Engineer: The target is a putative transcriptional regulator from Lactococcus: MEQESKFYLRLKSLSSDLGKSINQVEKELGYSRNALHNYNENHMPSALRLIELSDYFEVSPNYLIGKSDVLNSNKLCLNDMFDNLSLNEKMELFSICTRWVISKGEA

The starting antibody Fv, numbered sequentially along each chain, is: VH: QVQLVQSGAEVKKPGASVKVSCKASGYDFFYRHIHWVRQAPGQGLEWMGRISQYFGLTKYAPRLQDRVTMTRDTSTSTVYMELSSLRSEDTAVYYCARLSEMEQYPDDVWGQGTTVTVSS VL: DVVMTQSPLSLPVTLGQPASISCKSSQSLVNYNGDNVLNWFQQRPGQSPRRLIYKASTLDSGVPDRFSGSGSGTDFTLKISRVEAEDVGVYYCMQRWFSPVTFGQGTRLEIK

Modelled complex:
């Protein structure tokens, strides 16, 4: 039972809209080769990576993870949370985002 | 109505700094990058850099990277560009702009420009 | 940095006559979809720039159809089929396919 995650499908779609391959997006973001391709196995991104991709593509994190079908939303700004976080707080944000993604699978 | 409204004209002495503001309205501020472009009198356009509002990430033109700082205040939907160690050649009109290559986003939007004059 | 070179830099034109502006990039602006990522901007006297054309040939919303863009790879052209008084200003090509974003020098269009 293998289906691509909504997250990975949206990465492919957004990359195609920019005229870029996934490998080029990886290179421009400074990621290792195939770092983004590994999400085709329904792995969840880290909070930091989700933030960086949201910034790169100019779309909300909710769109990227499939929570919203709207490219932008009027949700509270994750930038404020991230910019003002210590390293420990960034790790805590990672845990929160991961748990939220898991809970979506139960709904 | 999508708008970018910039702060007023400034006169500065060499060696000072200037901070120009750009307030966004009429769209969701957090999801669109803001670019800064300047134009010296009688000259063409020079890209200075851009800032993402979602995470505050910046890219600067290499020629200016030692002197330019871009920030944003998400509570007021405002972007700032600060240029330090001003010289007479920094006399220019400074524009903020929302630029996009993707067709699903609205048209480009430019601020009205802010004149900065650097003179002794 | 990608260098964008425009010619001519000054273009006096009689009302109702055609105008043509060339832009050459130092590197190909073709993306992986085969699109040419080249923009044209107009700056009327005393105003902010306005995008006219994106992807080399697609007119932006509200731009009169007397404007057209063409070209591919490194060579691009903006044409005005019949120049009107409101077309006076400076025209810039721009690329943002490569970092940093770069503009051509500008072409000043004037009515004789």
């Amino acid at each position: 039972m293998e289906q691509e995650s909504k997250f990975y499908l949206r990465l492919k779609s957004l990359s195609s809209d920019l005229g870029k391959s996934i490998n080029q997006v990886e290179k421009e973001l400074g990621y290792s080769r195939n770092a983004l391709h590994n999400y085709n196995e329904n792995h969840m991104p880290s909070a930091l990576r989700l933030i960086e991709l949201s910034d790169y593509f100019e779309v909300s994190p909710n769109y990227l993870i499939g929570k919203s079908d709207v490219l932008n939303s009027n949700k509270l700004c994750l930038n404020d949370m991230f910019d003002n976080l210590s390293l420990n707080e960034k790790m805590e944000l990672f845990s929160i985002c991961t748990r939220w993604v898991i809970s979506k699978g139960e709904a | 109505q999508v708008q970018l409204v910039q702060s007023g004209a400034e006169v500065k002495k060499p060696g000072a700094s200037v901070k120009v503001s750009c307030k966004a309205s009429g769209y969701d501020f957090f999801y669109r990058h803001i670019h800064w472009v300047r134009q010296a009198p009688g000259q063409g356009l020079e890209w200075m850099g851009r800032i993402s509002q979602y995470f505050g990430l910046t890219k600067y033109a290499p020629r200016l990277q030692d002197r330019v700082t871009m920030t944003r205040d998400t509570s007021t939907s405002t972007v700032y560009m600060e240029l330090s160690s001003l010289r007479s050649e920094d006399t220019a009109v400074y524009y903020c702009a929302r630029l996009s290559e993707m067709e699903q986003y609205p048209d480009d939007v430019w601020g009205q420009g802010t004149t900065v004059t650097v003179s002794s | 940095d990608v260098v964008m070179t425009q010619s001519p830099l000054s273009l006096p034109v009689t009302l109702g006559q055609p105008a043509s502006i060339s832009c050459k990039s130092s590197q190909s602006l073709v993306n992986y979809n085969g699109d040419n990522v080249l923009n044209w901007f107009q700056q009327r006297p005393g105003q902010s720039p306005r995008r006219l054309i994106y992807k080399a040939s697609t007119l932006d919303s509200g731009v009169p159809d007397r404007f057209s863009g063409s070209g591919s790879g490194t060579d691009f052209t903006l044409k005005i089929s019949r120049v009107e008084a409101e077309d006076v200003g400076v025209y810039y090509c721009m690329q943002r396919w490569f970092s940093p974003v770069t503009f051509g020098q500008g072409t000043r269009l004037e009515i004789k």

Analyst: Every structure and outcome here is predicted, and none is measured.

Engineer: The first round is Y to R at position 54 of VH. Claim: it binds better than the starting design, our reference. Agree or disagree?

Analyst: Disagree; it is predicted to bind worse. A flexible, positive side chain replaces an aromatic ring in CDR-H2. Neither design docks reliably, so contacts cannot explain the drop.

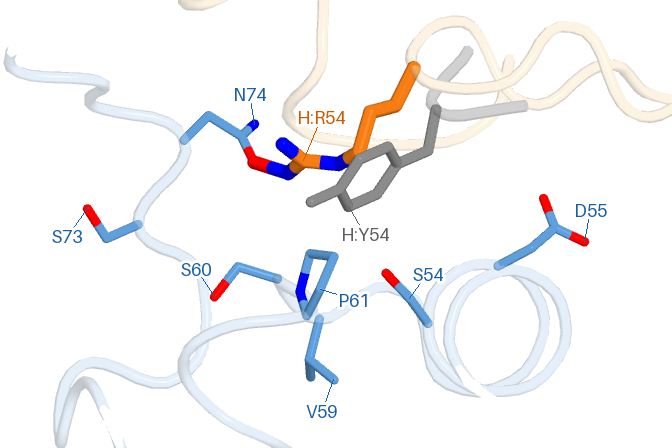
VH Y to R at position 54, with the old side chain gray, the new one orange, and target residues including S54, D55 and P61 blue. Throughout, dashed lines are the polar contacts of just the one model drawn; the text goes by what most predictions agree on, which may be fewer bonds.

Engineer: Suppose we introduce Y to F at position 105 of VH. What happens to binding?

Analyst: Little change is predicted, so the reference stays. This CDR-H3 mutation keeps the ring and removes its hydroxyl, leaving the binding pose uncertain.

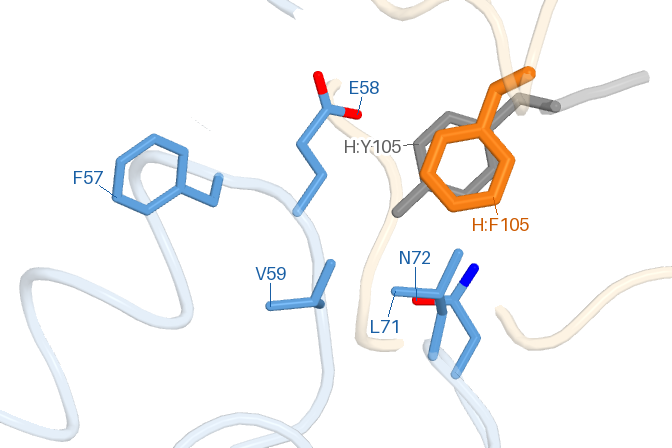
VH Y to F at position 105, with target E58, V59 and L71.

Engineer: How would binding shift with F to Y at position 30 of VH?

Analyst: It is not expected to shift. Adding a hydroxyl in CDR-H1 offers a hydrogen-bonding group, but no dependable pose emerges. We keep phenylalanine.

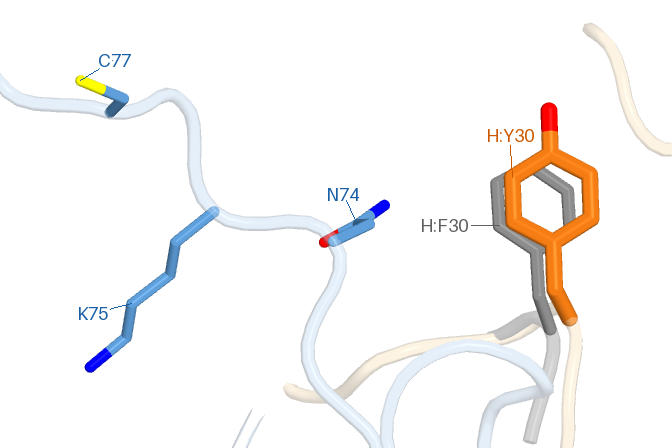
VH F to Y at position 30, with target N74, K75 and C77.

Engineer: What is the net effect of Q to G at position 53 of VH?

Analyst: No net effect is predicted, and glutamine stays. Glycine removes a polar side chain and can loosen CDR-H2, but the binder's placement remains unresolved.

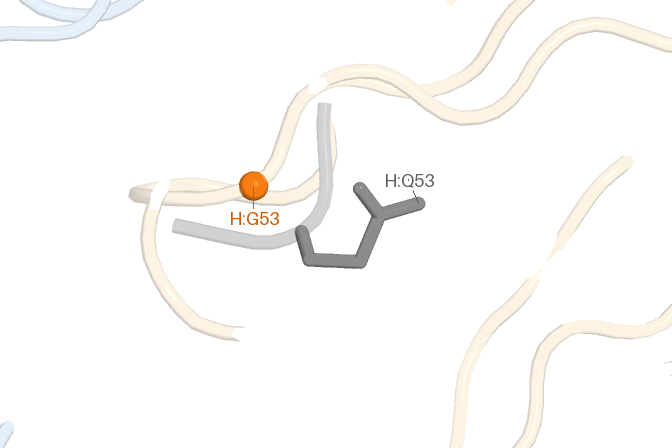
VH Q to G at position 53, with the old binder overlaid on the new pose and no target residue close enough to draw.

Engineer: I'm thinking about Y to D at position 31 of VH. Worth it?

Analyst: Probably not; binding is predicted to fall. CDR-H1 trades a broad ring for a short acid. Lost surface or added charge could be responsible, though there is no trustworthy pose to check.

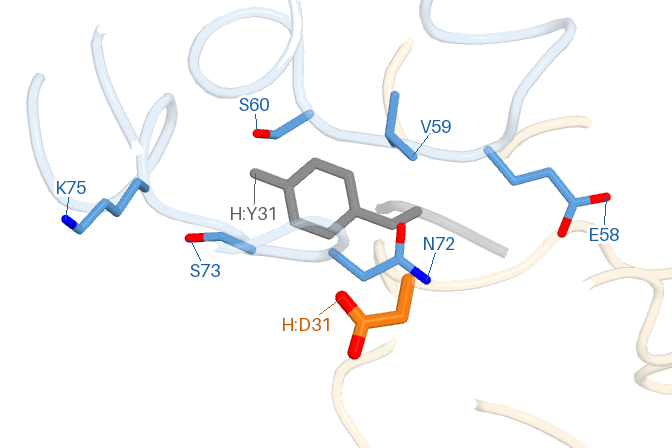
VH Y to D at position 31, with target E58, V59 and N72.

Engineer: Claim: H to R at position 33 of VH beats the reference. Agree or disagree?

Analyst: Disagree; predicted binding is worse. Arginine is longer than histidine and more consistently charged, which may fit this CDR-H1 site poorly. Neither version gives reliable contacts.

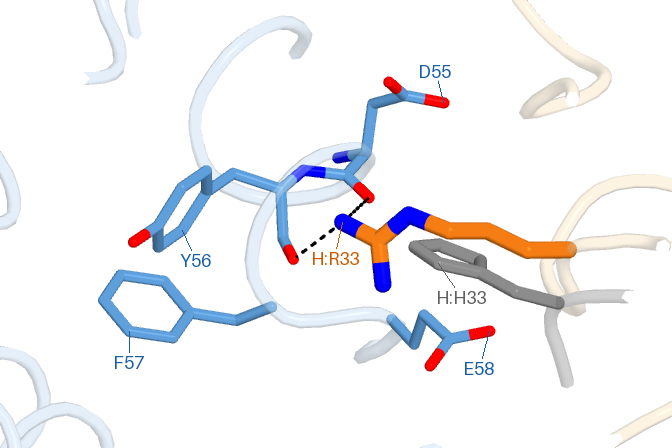
VH H to R at position 33, with target D55 and E58.

Engineer: Suppose VH takes L to N at position 57. What happens?

Analyst: Binding is expected to weaken. A polar amide replaces a similarly sized hydrocarbon in CDR-H2. That suggests a preference for hydrophobic character, although the docking is uncertain.

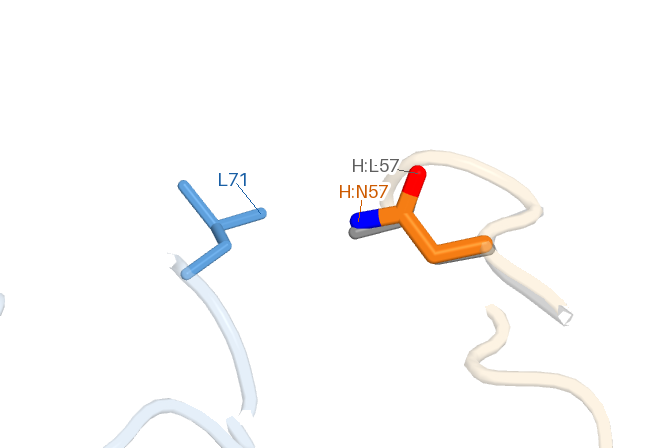
VH L to N at position 57, with target L71 and the old binder overlaid on the new pose.

Engineer: How would binding shift with N to M at position 31 of VL?

Analyst: It weakens in the prediction. CDR-L1 exchanges a compact hydrogen-bonding amide for a longer, nonpolar chain. Without a settled pose, the cause is unclear.

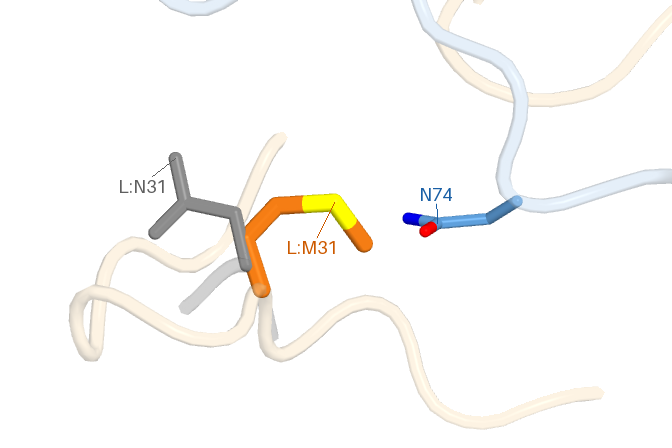
VL N to M at position 31, with target N74 and the old binder overlaid on the new pose.

Engineer: What is the net effect of Y to W at position 54 of VH?

Analyst: Essentially none is predicted, so tyrosine stays. Since tryptophan is tolerated where arginine is not, this site may prefer an uncharged ring. Its partners remain unresolved.

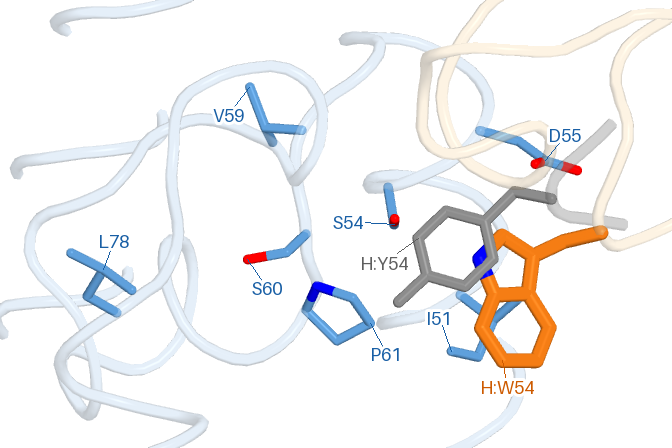
VH Y to W at position 54, with target I51, S54 and P61.

Engineer: I'm considering two VL mutations together, Y to T at position 32 and N to L at position 33. Worth it?

Analyst: Probably not; computed binding falls. CDR-L1 loses both a ring and an amide. With simultaneous changes and no reliable pose, neither can take the blame alone.

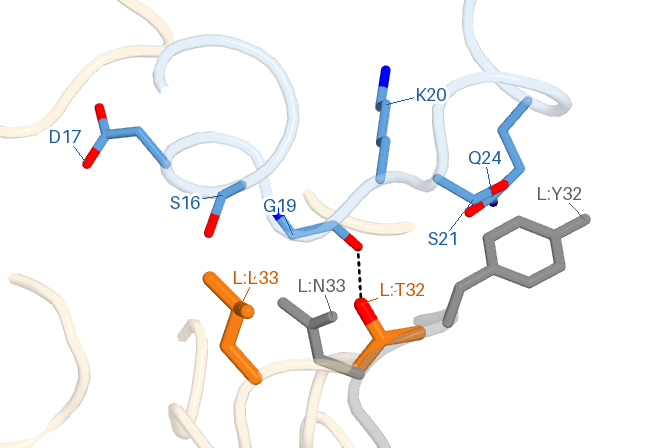
VL Y to T at position 32 and N to L at position 33, with target S16, G19 and K20.

Engineer: Claim: F to R at position 55 of VH makes a better binder. Agree or disagree?

Analyst: Disagree; it is modelled as worse. Putting charge in place of a hydrophobic CDR-H2 ring may cost packing, though the poses are too uncertain to show that. The starting design is still the reference.

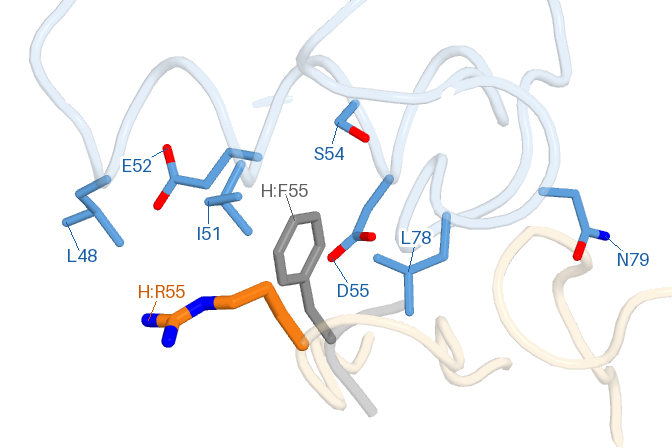
VH F to R at position 55, with target I51, E52 and D55.

Engineer: Suppose we introduce Y to A at position 27 of VH. What happens?

Analyst: Predicted binding improves greatly, and this becomes the reference. The binder now adopts a credible pose, yet VH A27 makes no consistent contact with the target. The benefit is presumably indirect: removing the bulky ring may let CDR-H1 take a shape that suits the target.

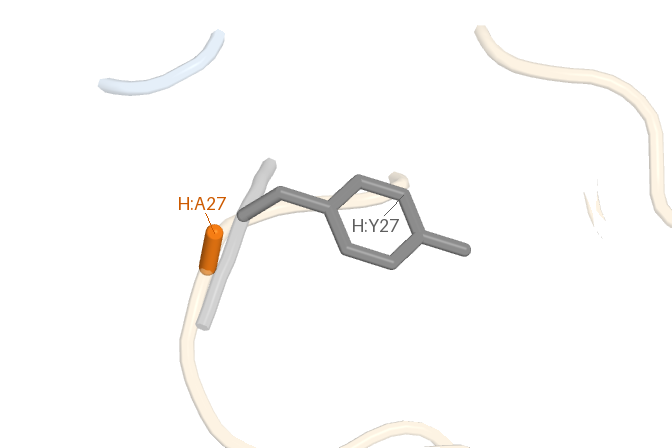
VH Y to A at position 27, with no target residue close enough to draw.

Engineer: How would binding shift with L to F at position 57 of VH?

Analyst: It is predicted to strengthen, so the mutation joins the reference. Leucine rests against target D55, while phenylalanine also reaches target I51. A larger nonpolar surface meeting isoleucine plausibly helps, consistent with asparagine's poor showing here.

Elsewhere, target D17 gains a contact with VH M102 and a hydrogen bond with the VH E103 backbone, but loses a hydrogen bond with VH Q104. The salt bridge between VH R50 and target D55 also disappears, so the effect may not be purely local.

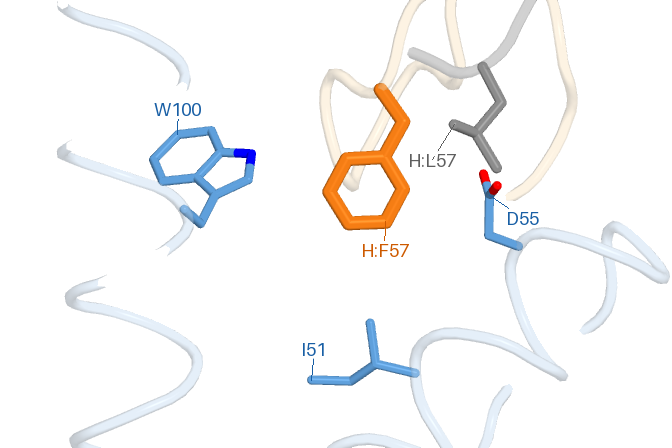
VH L to F at position 57, with target I51, D55 and W100.

Engineer: What is the net effect of combining Q to A at position 104 of VH with W to F at position 97 of VL?

Analyst: A net gain is predicted, and both enter the reference. In CDR-H3, alanine keeps the backbone hydrogen bond to target D17, which needs no long side chain, but loses glutamine's contact with target L71. VH Y105 also leaves that leucine. In CDR-L3, tryptophan touches target G19, K20 and Q24, whereas phenylalanine retains only K20.

Lost contacts do not explain a gain. Smaller side chains may let the loops sit more comfortably, but neither mutation can be credited separately.

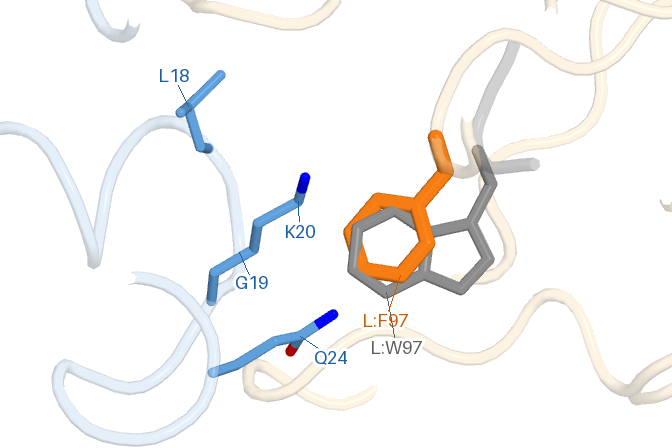
VL W to F at position 97, with target G19, K20 and Q24.

Engineer: I'm thinking about Y to K at position 32 of VL. Worth it?

Analyst: Not for binding; no change is expected, and tyrosine stays. Both residues form a backbone-to-backbone hydrogen bond with target G19. Packing shifts from target K20 and S21 to G19 and K20, while VH F29 picks up target N72. The preserved backbone bond may matter more than the ring.

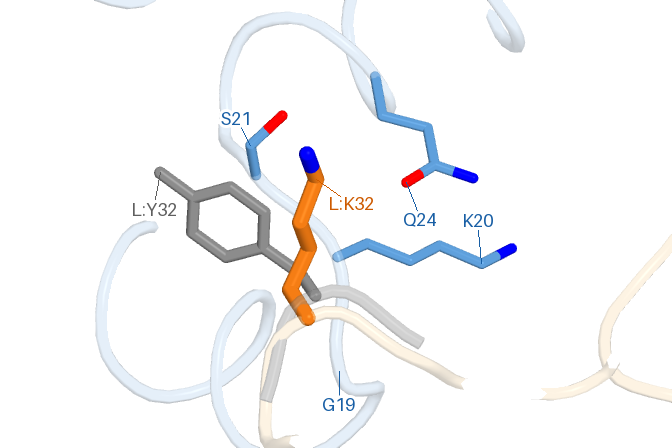
VL Y to K at position 32, with target G19, K20 and S21.

Engineer: Claim: Y to I at position 32 of VL beats the reference. Agree or disagree?

Analyst: Disagree; predicted binding is about equal, so the reference holds. Isoleucine keeps the backbone bond and the contacts with target K20 and S21, and also leans on target G19. The VH D28 backbone gains a hydrogen bond to target N72. Aromatic, charged and branched residues all serve here, again suggesting the backbone's importance.

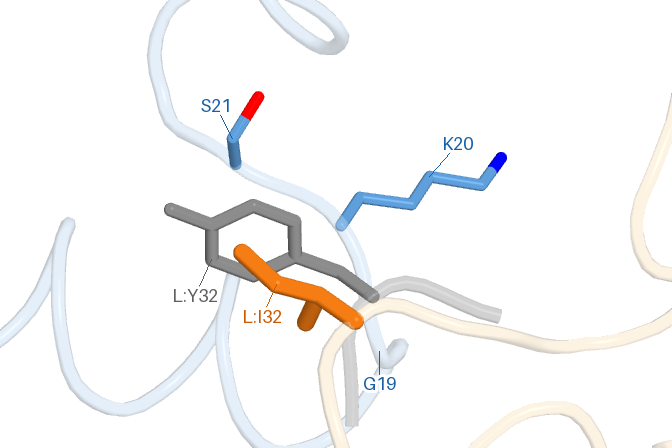
VL Y to I at position 32, with target G19, K20 and S21.

Engineer: Suppose VH takes F to L at position 55. What happens?

Analyst: Little change is predicted, and phenylalanine stays. Both lie against target I51, S54 and D55. Given the earlier loss with arginine, hydrophobic character seems more important here than aromaticity.

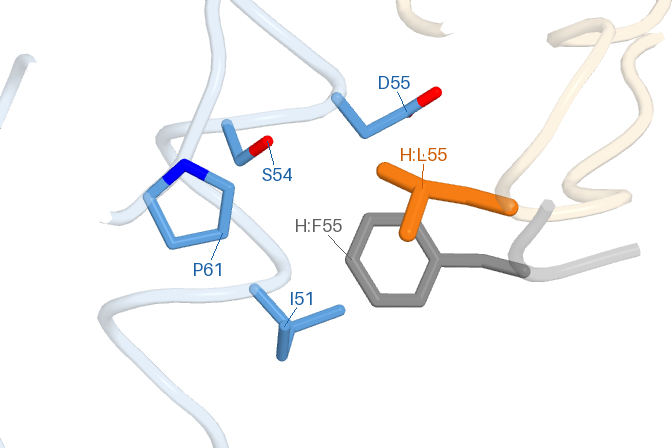
VH F to L at position 55, with target I51, S54 and D55.

Engineer: Which design is best overall?

Analyst: The one carrying VH A27, F57 and A104 with VL F97. It is predicted to bind far better than the start, with moderate confidence in its interface: VH: QVQLVQSGAEVKKPGASVKVSCKASGADFFYRHIHWVRQAPGQGLEWMGRISQYFGFTKYAPRLQDRVTMTRDTSTSTVYMELSSLRSEDTAVYYCARLSEMEAYPDDVWGQGTTVTVSS VL: DVVMTQSPLSLPVTLGQPASISCKSSQSLVNYNGDNVLNWFQQRPGQSPRRLIYKASTLDSGVPDRFSGSGSGTDFTLKISRVEAEDVGVYYCMQRFFSPVTFGQGTRLEIK

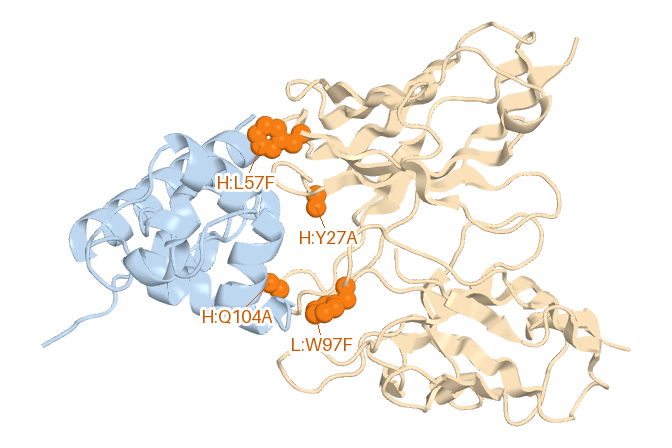
The whole final complex, with the target pale blue, the binder pale orange and side chains that differ from the start as orange spheres.

Engineer: What does this target want from a binder?

Analyst: The predictions favor hydrophobic side chains at VH 55 and 57 against the target helix bearing I51 and D55, with phenylalanine preferred at 57. The target's acids take polar partners: VH S52 and H33 hydrogen-bond to D55, while E58 forms a salt bridge with VH R32 and hydrogen bonds with VH H33 and Y105. Rings supply further packing, with VH Y31 covering target V59 through P61, N72 and S73, and VH F30 meeting target N74.

Around target S16 to S21, backbone bonds are prominent. VH E103 and A104 use their backbones to engage target D17, VL Y32 pairs with target G19, and VL N33 bonds to the backbone of target S16. VH M102, VL N31 and VL F97 pack alongside.

The predictions also favor a small residue at VH 27, and alanine at VH 104 together with phenylalanine at VL 97. Judging from rounds without a reliable pose, they disfavor arginine at VH 33, 54 or 55, aspartate at VH 31, asparagine at VH 57, methionine at VL 31, and VL T32 combined with L33.